# Fitting an antibody to a DUF4625 domain-containing protein

Binding a surface of strands and loops poses a mixed chemical problem: nonpolar side chains need covering, while backbone groups and charges that lose their water need new partners. Here that surface belongs to a DUF4625 domain-containing protein from Chitinophaga, and the binder is an antibody Fv. All complexes are modelled and all outcomes predicted, not measured.

Target: MKRLIAIVLSAAIWVGCKKEDTTPAKPTAANIEIGTANEKKGYVGKDFHFNADVKAADKIDSVWIQIVQHSGNWQLVQGWAEYKGLRNTNVHKHFYIPTDAPTGSFDFYFRVKDQNGSLLEIKEPFTILEK

Starting design: VH: EVQLQQSGPELVKPGASVKMSCKASGYTLTSSVMHWVKQKPGQGLEWIGYIILKSGTTKYNEKFKGKATLTSDKSSSTAYMELSSLTSEDSAVYYCARSRNLQYWGQGTLVTVSA VL: DIVMTQSPATLSVTPGDRVSLSCRASQSVDMNLHWYRQKSHESPRLLIKYVWFRASGIPSRFSGSGSGSDFTLSINSVEPEDVGVYYCQNNPFDTWTFGSGTKLEIK

Predicted complex (target, then binder):
Amino acid sequence: MKRLIAIVLSAAIWVGCKKEDTTPAKPTAANIEIGTANEKKGYVGKDFHFNADVKAADKIDSVWIQIVQHSGNWQLVQGWAEYKGLRNTNVHKHFYIPTDAPTGSFDFYFRVKDQNGSLLEIKEPFTILEK
Amino acid sequence: EVQLQQSGPELVKPGASVKMSCKASGYTLTSSVMHWVKQKPGQGLEWIGYIILKSGTTKYNEKFKGKATLTSDKSSSTAYMELSSLTSEDSAVYYCARSRNLQYWGQGTLVTVSA
Amino acid sequence: DIVMTQSPATLSVTPGDRVSLSCRASQSVDMNLHWYRQKSHESPRLLIKYVWFRASGIPSRFSGSGSGSDFTLSINSVEPEDVGVYYCQNNPFDTWTFGSGTKLEIK
């Protein structure tokens, strides 16, 4: 509307062109814990702790993590269907680091997609060790 | 690139045992898991179990406990599967496959159990 | 024990068609659902891992969707080389289970 009419630029103060935000609101996360005490470490074959508080005004569609090796092709995805349809939830999960995991440096991704298709992606450094 | 080379076809009699091999070559993560999968002619895929090559640790599908025995030789990056007390139900192609998501597959070993 | 049911058992299509192959698990497997294609006389080939992610070298006409217990493999425009049997497979824990398969044929 006003963006098209602005072709005739005058000294009159623009009716402040309202930038229509075409980007949908995306999910948010807080209180993120990657590993015990948020240490951002996992141990081969051992239990691993994850926590995040998630808000999604357009309802959660999917929630997952991805652990991706820096120098190699190993990865792990863990996802949970139980949060679908929720707008406000605590994601508190435990799972074992697989016994085939290499040690070293990784990227840890936490992702939440809403039912409108918007994506939250949080990326953190991560280390897998022998315990 | 990872390559998996399996031993050749086997023709065996009921009641016997057979042992087949799967050798990994190319770039290889030494702690990798090796899976075994059965496919009867014209039928689907059945997971048998895995072995971790370095440690020898195994996990079996309950259906194949007592039928299949998985072993490894980490110095040669070779996994083995032995099938015991063979019957016609064991006639199948047996694949080895590598990585958690079964990305790399051997060419298969045909086992034919015939009186 | 998780039962994986694929439908249809056989699907006959014309090149260029968009097709959808269904995989249903008897209980939630979360995102631990993967798709393979096996061409005649070949080993299976990983197509899609963790519901959505194409494996290396897989054409973009292949895509996956779904969550929990209900999953779909889509082929946007079927090509003659896509003939084969398609399997879903889950590994939510330390077991690996294959579905019954869908045979894709060209008319």
């Amino acid at each position: 509307m006003k963006r098209l009419i602005a072709i005739v630029l005058s000294a009159a103060i623009w009716v402040g062109c309202k930038k229509e935000d075409t980007t949908p609101a995306k999910p948010t996360a807080a209180n993120i814990e990657i590993g015990t005490a948020n240490e951002k470490k996992g141990y081969v074959g051992k239990d691993f702790h994850f926590n995040a508080d998630v808000k999604a005004a357009d309802k959660i569609d999917s929630v997952w993590i991805q652990i991706v090796q820096h120098s190699g092709n190993w990865q792990l995805v863990q996802g949970w269907a139980e949060y679908k349809g929720l707008r406000n939830t605590n994601v508190h999960k435990h799972f074992y680091i697989p016994t085939d995991a290499p040690t070293g440096s990784f990227d840890f991704y936490f992702r939440v997609k809403d039912q409108n298709g918007s994506l939250l992606e949080i990326k953190e450094p991560f280390t897998i060790l022998e315990k | 690139e990872v390559q998996l080379q399996q031993s050749g076809p086997e023709l065996v009699k009921p009641g016997a045992s057979v042992k087949m091999s799967c050798k990994a070559s190319g770039y290889t993560l030494t702690s990798s898991v090796m899976h075994w999968v059965k496919q009867k002619p014209g039928q689907g895929l059945e997971w048998i179990g895995y072995i971790i090559l370095k440690s020898g640790t195994t996990k079996y599908n309950e259906k194949f406990k007592g039928k299949a025995t998985l072993t490894s030789d980490k110095s040669s990056s070779t996994a083995y599967m032995e099938l015991s007390s063979l019957t016609s139900e064991d006639s199948a192609v047996y694949y080895c496959a590598r990585s958690r998501n079964l990305q790399y597959w051997g060419q298969g070993t045909l086992v034919t159990v015939s009186a | 024990d998780i039962v994986m049911t694929q439908s249809p058992a056989t699907l006959s299509v014309t090149p260029g068609d968009r097709v959808s192959l269904s995989c249903r698990a008897s209980q939630s497997v979360d995102m631990n659902l993967h798709w393979y294609r096996q061409k005649s006389h070949e080993s299976p080939r990983l197509l899609i891992k963790y519901v959505w992610f194409r494996a290396s070298g897989i054409p973009s006409r292949f895509s996956g969707s779904g969550s929990g217990s209900d999953f779909t493999l889509s082929i946007n425009s079927v090509e003659p080389e896509d003939v084969g049997v398609y399997y879903c497979q889950n590994n939510p824990f330390d077991t690996w289970t294959f579905g019954s398969g869908t045979k894709l044929e060209i008319k």

Numbering runs sequentially along each chain. Initially, heavy-chain V33 and R100 meet target loop residues D100 and P98, respectively, while light-chain D30, M31, Y50 and W52 cover target strand residues S62, W64, V77 and G79. Each candidate derives from the current lead, the best design so far.

## Heavy-chain V33R and R100Y

Combining heavy-chain V33R and R100Y, this candidate greatly underperforms the starting design in silico. A long cation replaces the valine beside target D100, and a neutral ring replaces the arginine on target P98. No reliable pose emerges, and neither mutation can be blamed separately.

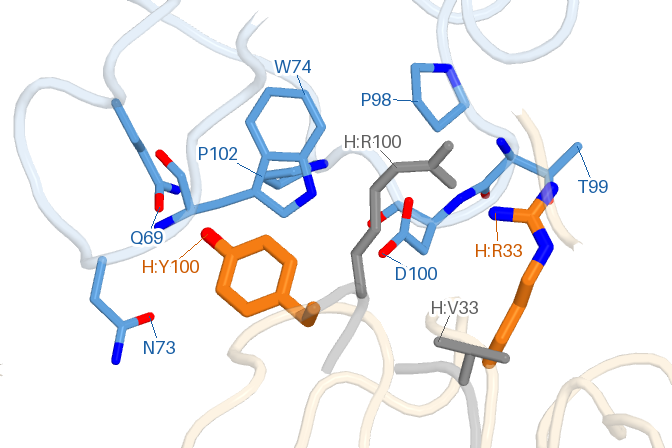
Heavy-chain V33R and R100Y are overlaid on the earlier pose near target P98 and D100, with old side chains gray, new ones orange and target residues blue. These views use one predicted model apiece and draw its polar contacts as dashes; the text goes by what most predictions agree on, which may be fewer bonds.

## Heavy-chain L29F and light-chain F53V

Heavy-chain L29F with light-chain F53V underperforms by a wide margin in silico. The leucine has no consistent target contact, and the original phenylalanine only grazes target W64. The candidate cannot be placed confidently, which these sparse contacts do not explain.

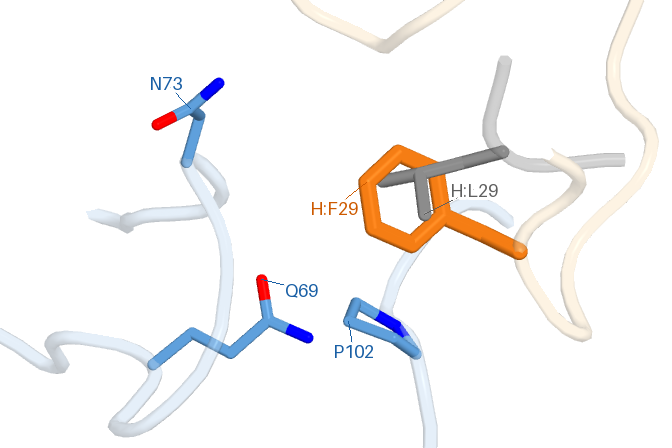
Heavy-chain L29F is shown with target Q69, N73 and P102.

## Heavy-chain V33Y

Alone, heavy-chain V33Y severely underperforms in silico. Valine rests against target D100, whereas tyrosine yields no dependable pose. Room here may be limited, which would also fit the earlier arginine result.

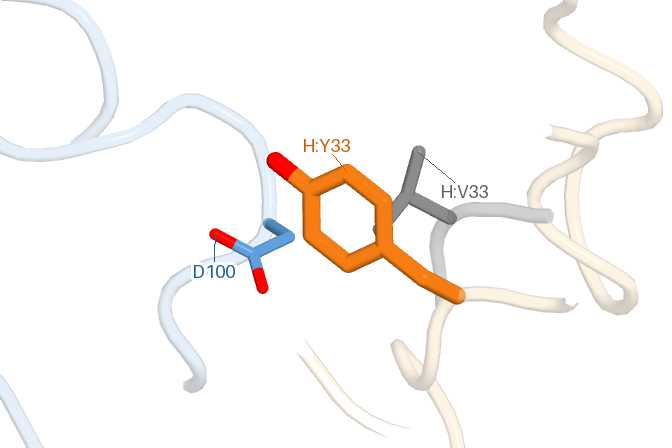
Heavy-chain V33Y appears beside target D100.

## Light-chain Y50D

In silico, light-chain Y50D greatly underperforms the current lead. Tyrosine lies against target V77; with aspartate, the binding pose becomes uncertain. A short, charged side chain probably makes a poor neighbour for that nonpolar valine.

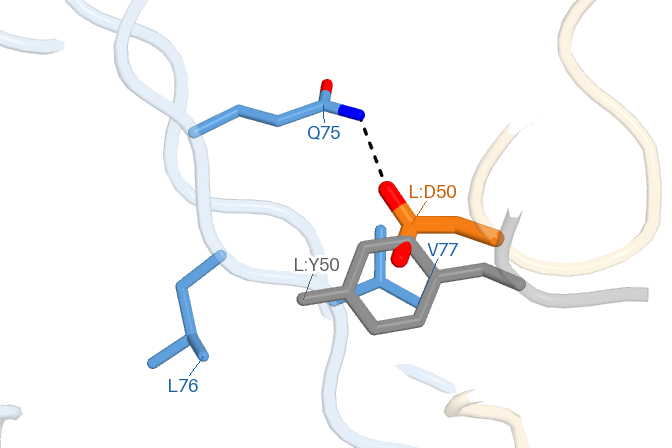
Light-chain Y50D is drawn with target Q75, L76 and V77.

## Light-chain Y50F

Light-chain Y50F underperforms in silico, though less severely. Phenylalanine keeps the contact with target V77 and also meets L76. The ring thus seems to do part of the job, with tyrosine's hydroxyl contributing something more.

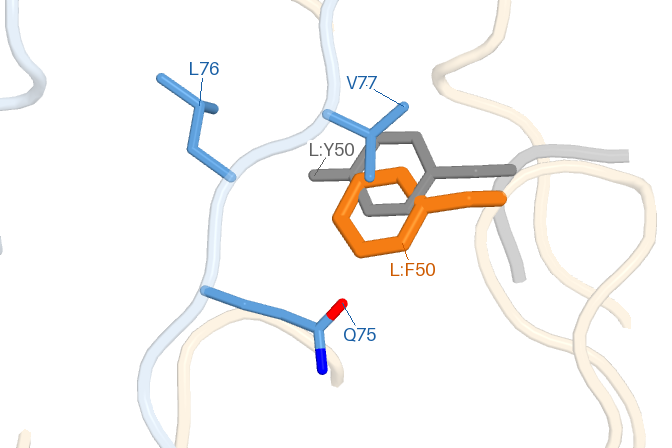
Target Q75, L76 and V77 accompany light-chain Y50F.

## Heavy-chain R100A and light-chain M31L

Together, heavy-chain R100A and light-chain M31L underperform heavily in silico. Alanine removes most of the side chain touching target P98, while branched leucine replaces a flexible methionine fitted against target W64, V77 and G79. Either could account for the lack of a trustworthy pose.

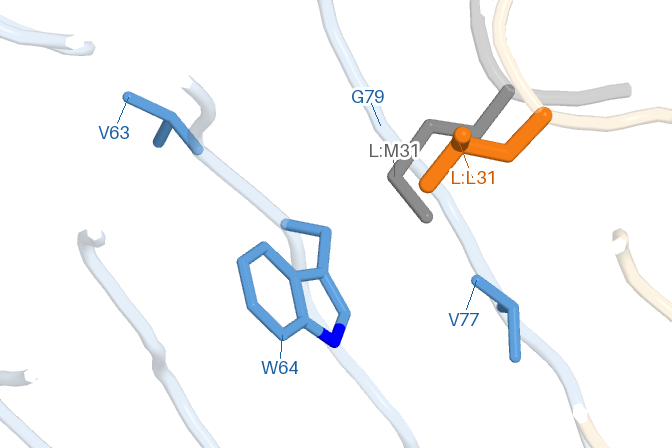
Light-chain M31L is shown among target W64, V77 and G79.

## Heavy-chain I52L and Q103D

The candidate carrying heavy-chain I52L and Q103D outperforms the current lead in silico, and both mutations are kept. Isoleucine only skims target T99, whereas leucine, branching farther from the backbone, settles against target D100. Heavy-chain D103 brushes target N73, where glutamine had no steady contact.

Elsewhere, heavy-chain R98 gains contact with target N73, and light-chain F53 with target W64. The interface may sit better overall, but the two mutations' contributions cannot be separated.

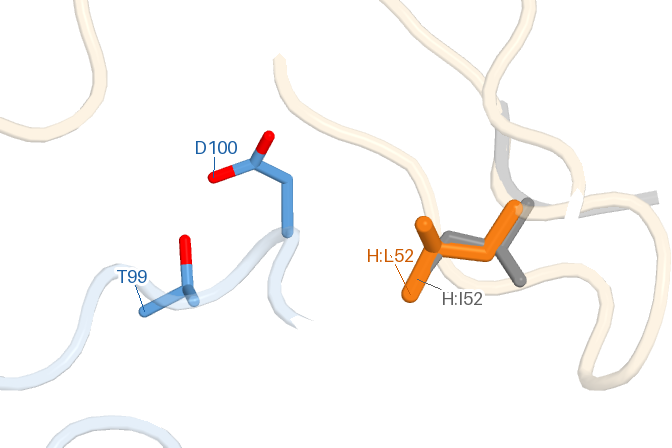
Heavy-chain I52L appears near target T99 and D100, with the old binder overlaid on the new pose.

## Heavy-chain D103L and light-chain D94N

Pairing heavy-chain D103L with light-chain D94N sharply underperforms in silico. The aspartates only lightly touch target N73 and T99, respectively, yet replacing them leaves no reliable pose. Losing two negative charges may matter, but direct contacts explain little.

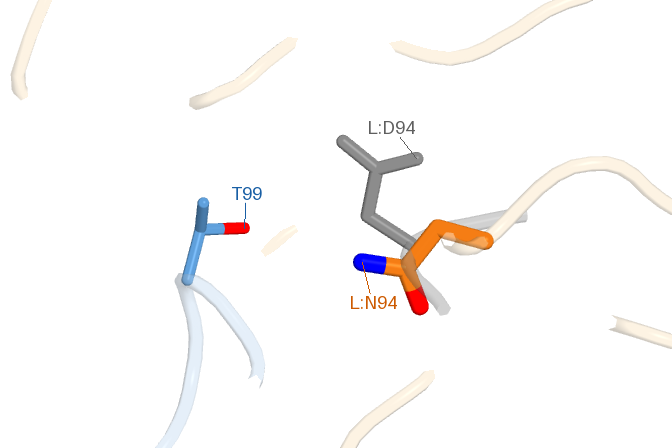
Light-chain D94N is drawn beside target T99.

## Heavy-chain R100L

Heavy-chain R100L underperforms by a large margin in silico. In the current lead, arginine lies against target W74, L76, P98 and D100, forming a salt bridge with the last. Leucine gives no convincing pose. Arginine's reach and charge both seem useful, consistent with the paired mutations to tyrosine and alanine.

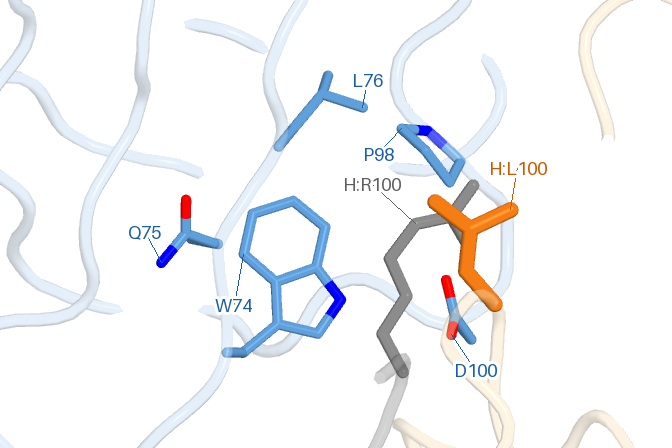
Heavy-chain R100L is shown with target W74, L76, P98 and D100.

## Light-chain Y50I

With light-chain Y50I, the candidate greatly underperforms in silico. The lead's tyrosine now hydrogen-bonds to the backbone of target Q75 and covers L76 and V77. Isoleucine retains only the V77 contact, and light-chain M31 loses its own contact with that target residue. Hydrophobicity alone appears insufficient, as phenylalanine also suggests.

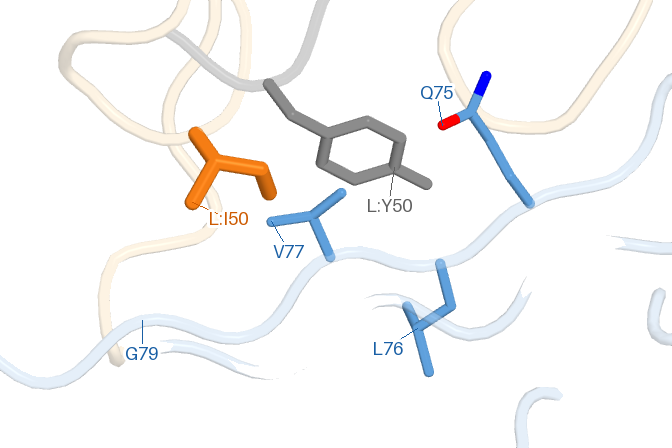
Light-chain Y50I appears with target Q75, L76, V77 and G79.

## Light-chain N32Q

Light-chain N32Q outperforms the current lead in silico and is carried forward. Asparagine scarcely reaches target L76, V77 and Q78; glutamine, one methylene longer, hydrogen-bonds to the V77 backbone. The added reach plausibly explains the gain. Heavy-chain Y50 also picks up packing with target T99, and light-chain F93 with target I97, while light-chain W52 loses target S62 and W64.

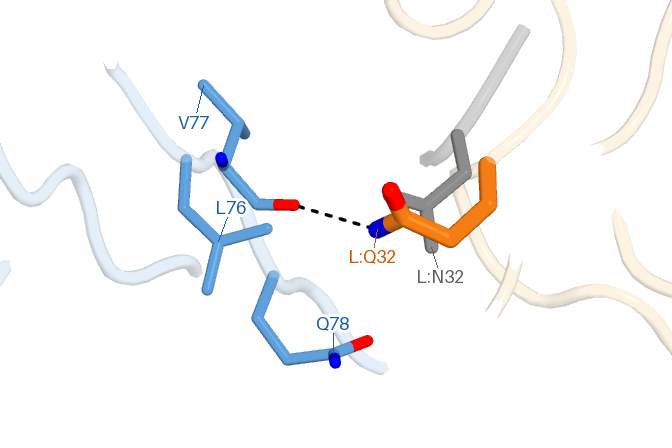
Light-chain N32Q is drawn alongside target L76, V77 and Q78.

## Heavy-chain Y50H and light-chain D30E

Heavy-chain Y50H plus light-chain D30E roughly matches the current lead in silico, so neither is kept. Tyrosine hydrogen-bonds to the side chain and backbone of target T99 and rests on T99 and D100; histidine merely grazes D100. Glutamate, however, makes a hydrogen bond to target Q78 that aspartate lacks.

Light-chain W52 regains target S62, but light-chain F93 loses target G45, Y96 and I97. Light-chain D94 hydrogen-bonds to target T99 while approaching the like-charged D100. Gains and losses may cancel.

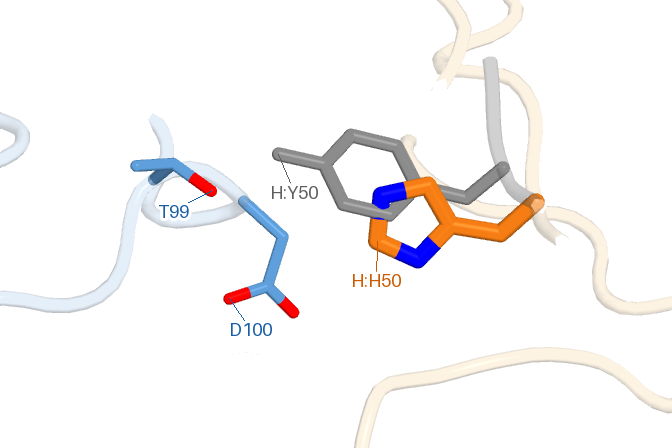
Heavy-chain Y50H is shown near target T99 and D100.

## Light-chain D30H

In silico, the light-chain D30H candidate outperforms the current lead and replaces it. Aspartate hardly contacts target Q78 and G79, whereas histidine leans on target W80 and forms a backbone-to-backbone hydrogen bond with G79. Its ring may help hold the loop in position for that bond.

Light-chain M31 and W52 regain target W64, and light-chain Y50 adds packing with target Q75. In exchange, heavy-chain Y50 loses its packing and backbone bond with target T99, and light-chain W96 loses target D100.

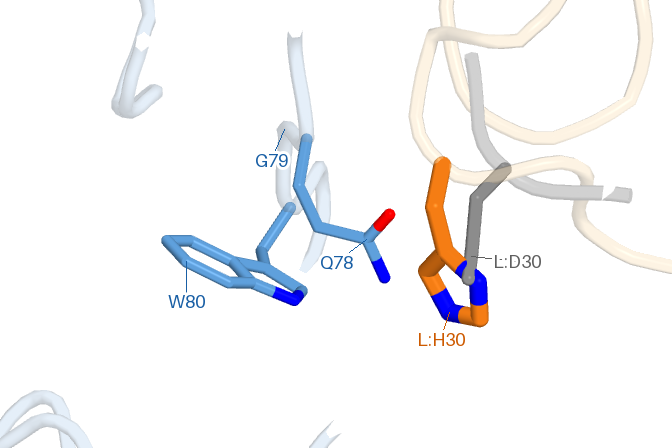
Light-chain D30H appears with target Q78, G79 and W80.

## Heavy-chain T28V and S31W

Heavy-chain T28V with S31W underperforms the current lead in silico. Neither position steadily touches the target before or after, so the contacts offer no explanation.

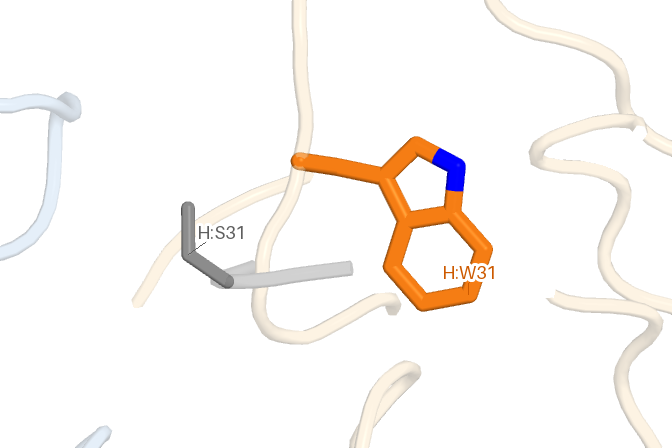
Heavy-chain S31W is shown with the old binder overlaid on the new pose and no target residue close enough to draw.

## The resulting design

The best design carries heavy-chain I52L and Q103D with light-chain D30H and N32Q. It far outperforms the starting design in silico, and its interface is confidently predicted.

Final design: VH: EVQLQQSGPELVKPGASVKMSCKASGYTLTSSVMHWVKQKPGQGLEWIGYILLKSGTTKYNEKFKGKATLTSDKSSSTAYMELSSLTSEDSAVYYCARSRNLDYWGQGTLVTVSA VL: DIVMTQSPATLSVTPGDRVSLSCRASQSVHMQLHWYRQKSHESPRLLIKYVWFRASGIPSRFSGSGSGSDFTLSINSVEPEDVGVYYCQNNPFDTWTFGSGTKLEIK

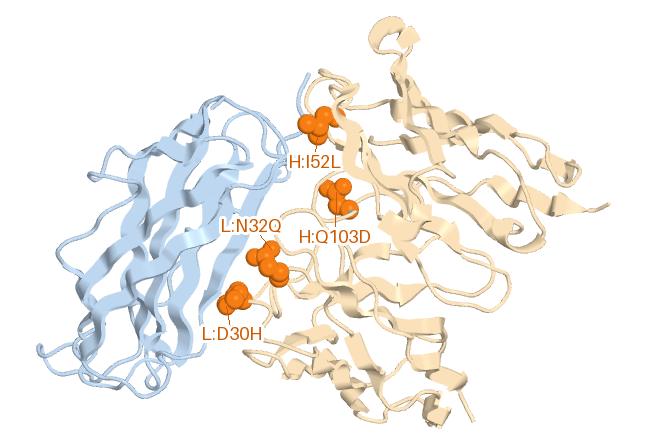
The final complex shows the target in pale blue, the binder in pale orange and the mutated side chains as orange spheres.

## What this target wants

Along the strands, the predictions favor backbone hydrogen bonds combined with close packing. Light-chain H30 offers a ring to target W80 and bonds to G79; light-chain Q32 has an amide long enough to reach target V77 and Q78; and light-chain Y50 covers target L76 and V77 while bonding to Q75. Nonpolar light-chain M31, W52 and F53 gather around target W64, and aromatic light-chain F93 spans target G45 and Y96 through T99.

Around target D100, the models favor long, positive heavy-chain R100 alongside the aliphatic heavy-chain V33 and L52, although L52 is tested only together with D103. Heavy-chain Y50 adds a hydrogen bond to target T99.

The predictions argue against bulk at heavy-chain 33, removing arginine at heavy-chain 100, and losing either ring or hydroxyl at light-chain 50. They also counsel caution at positions with little target contact, where mutations can still weaken predicted binding.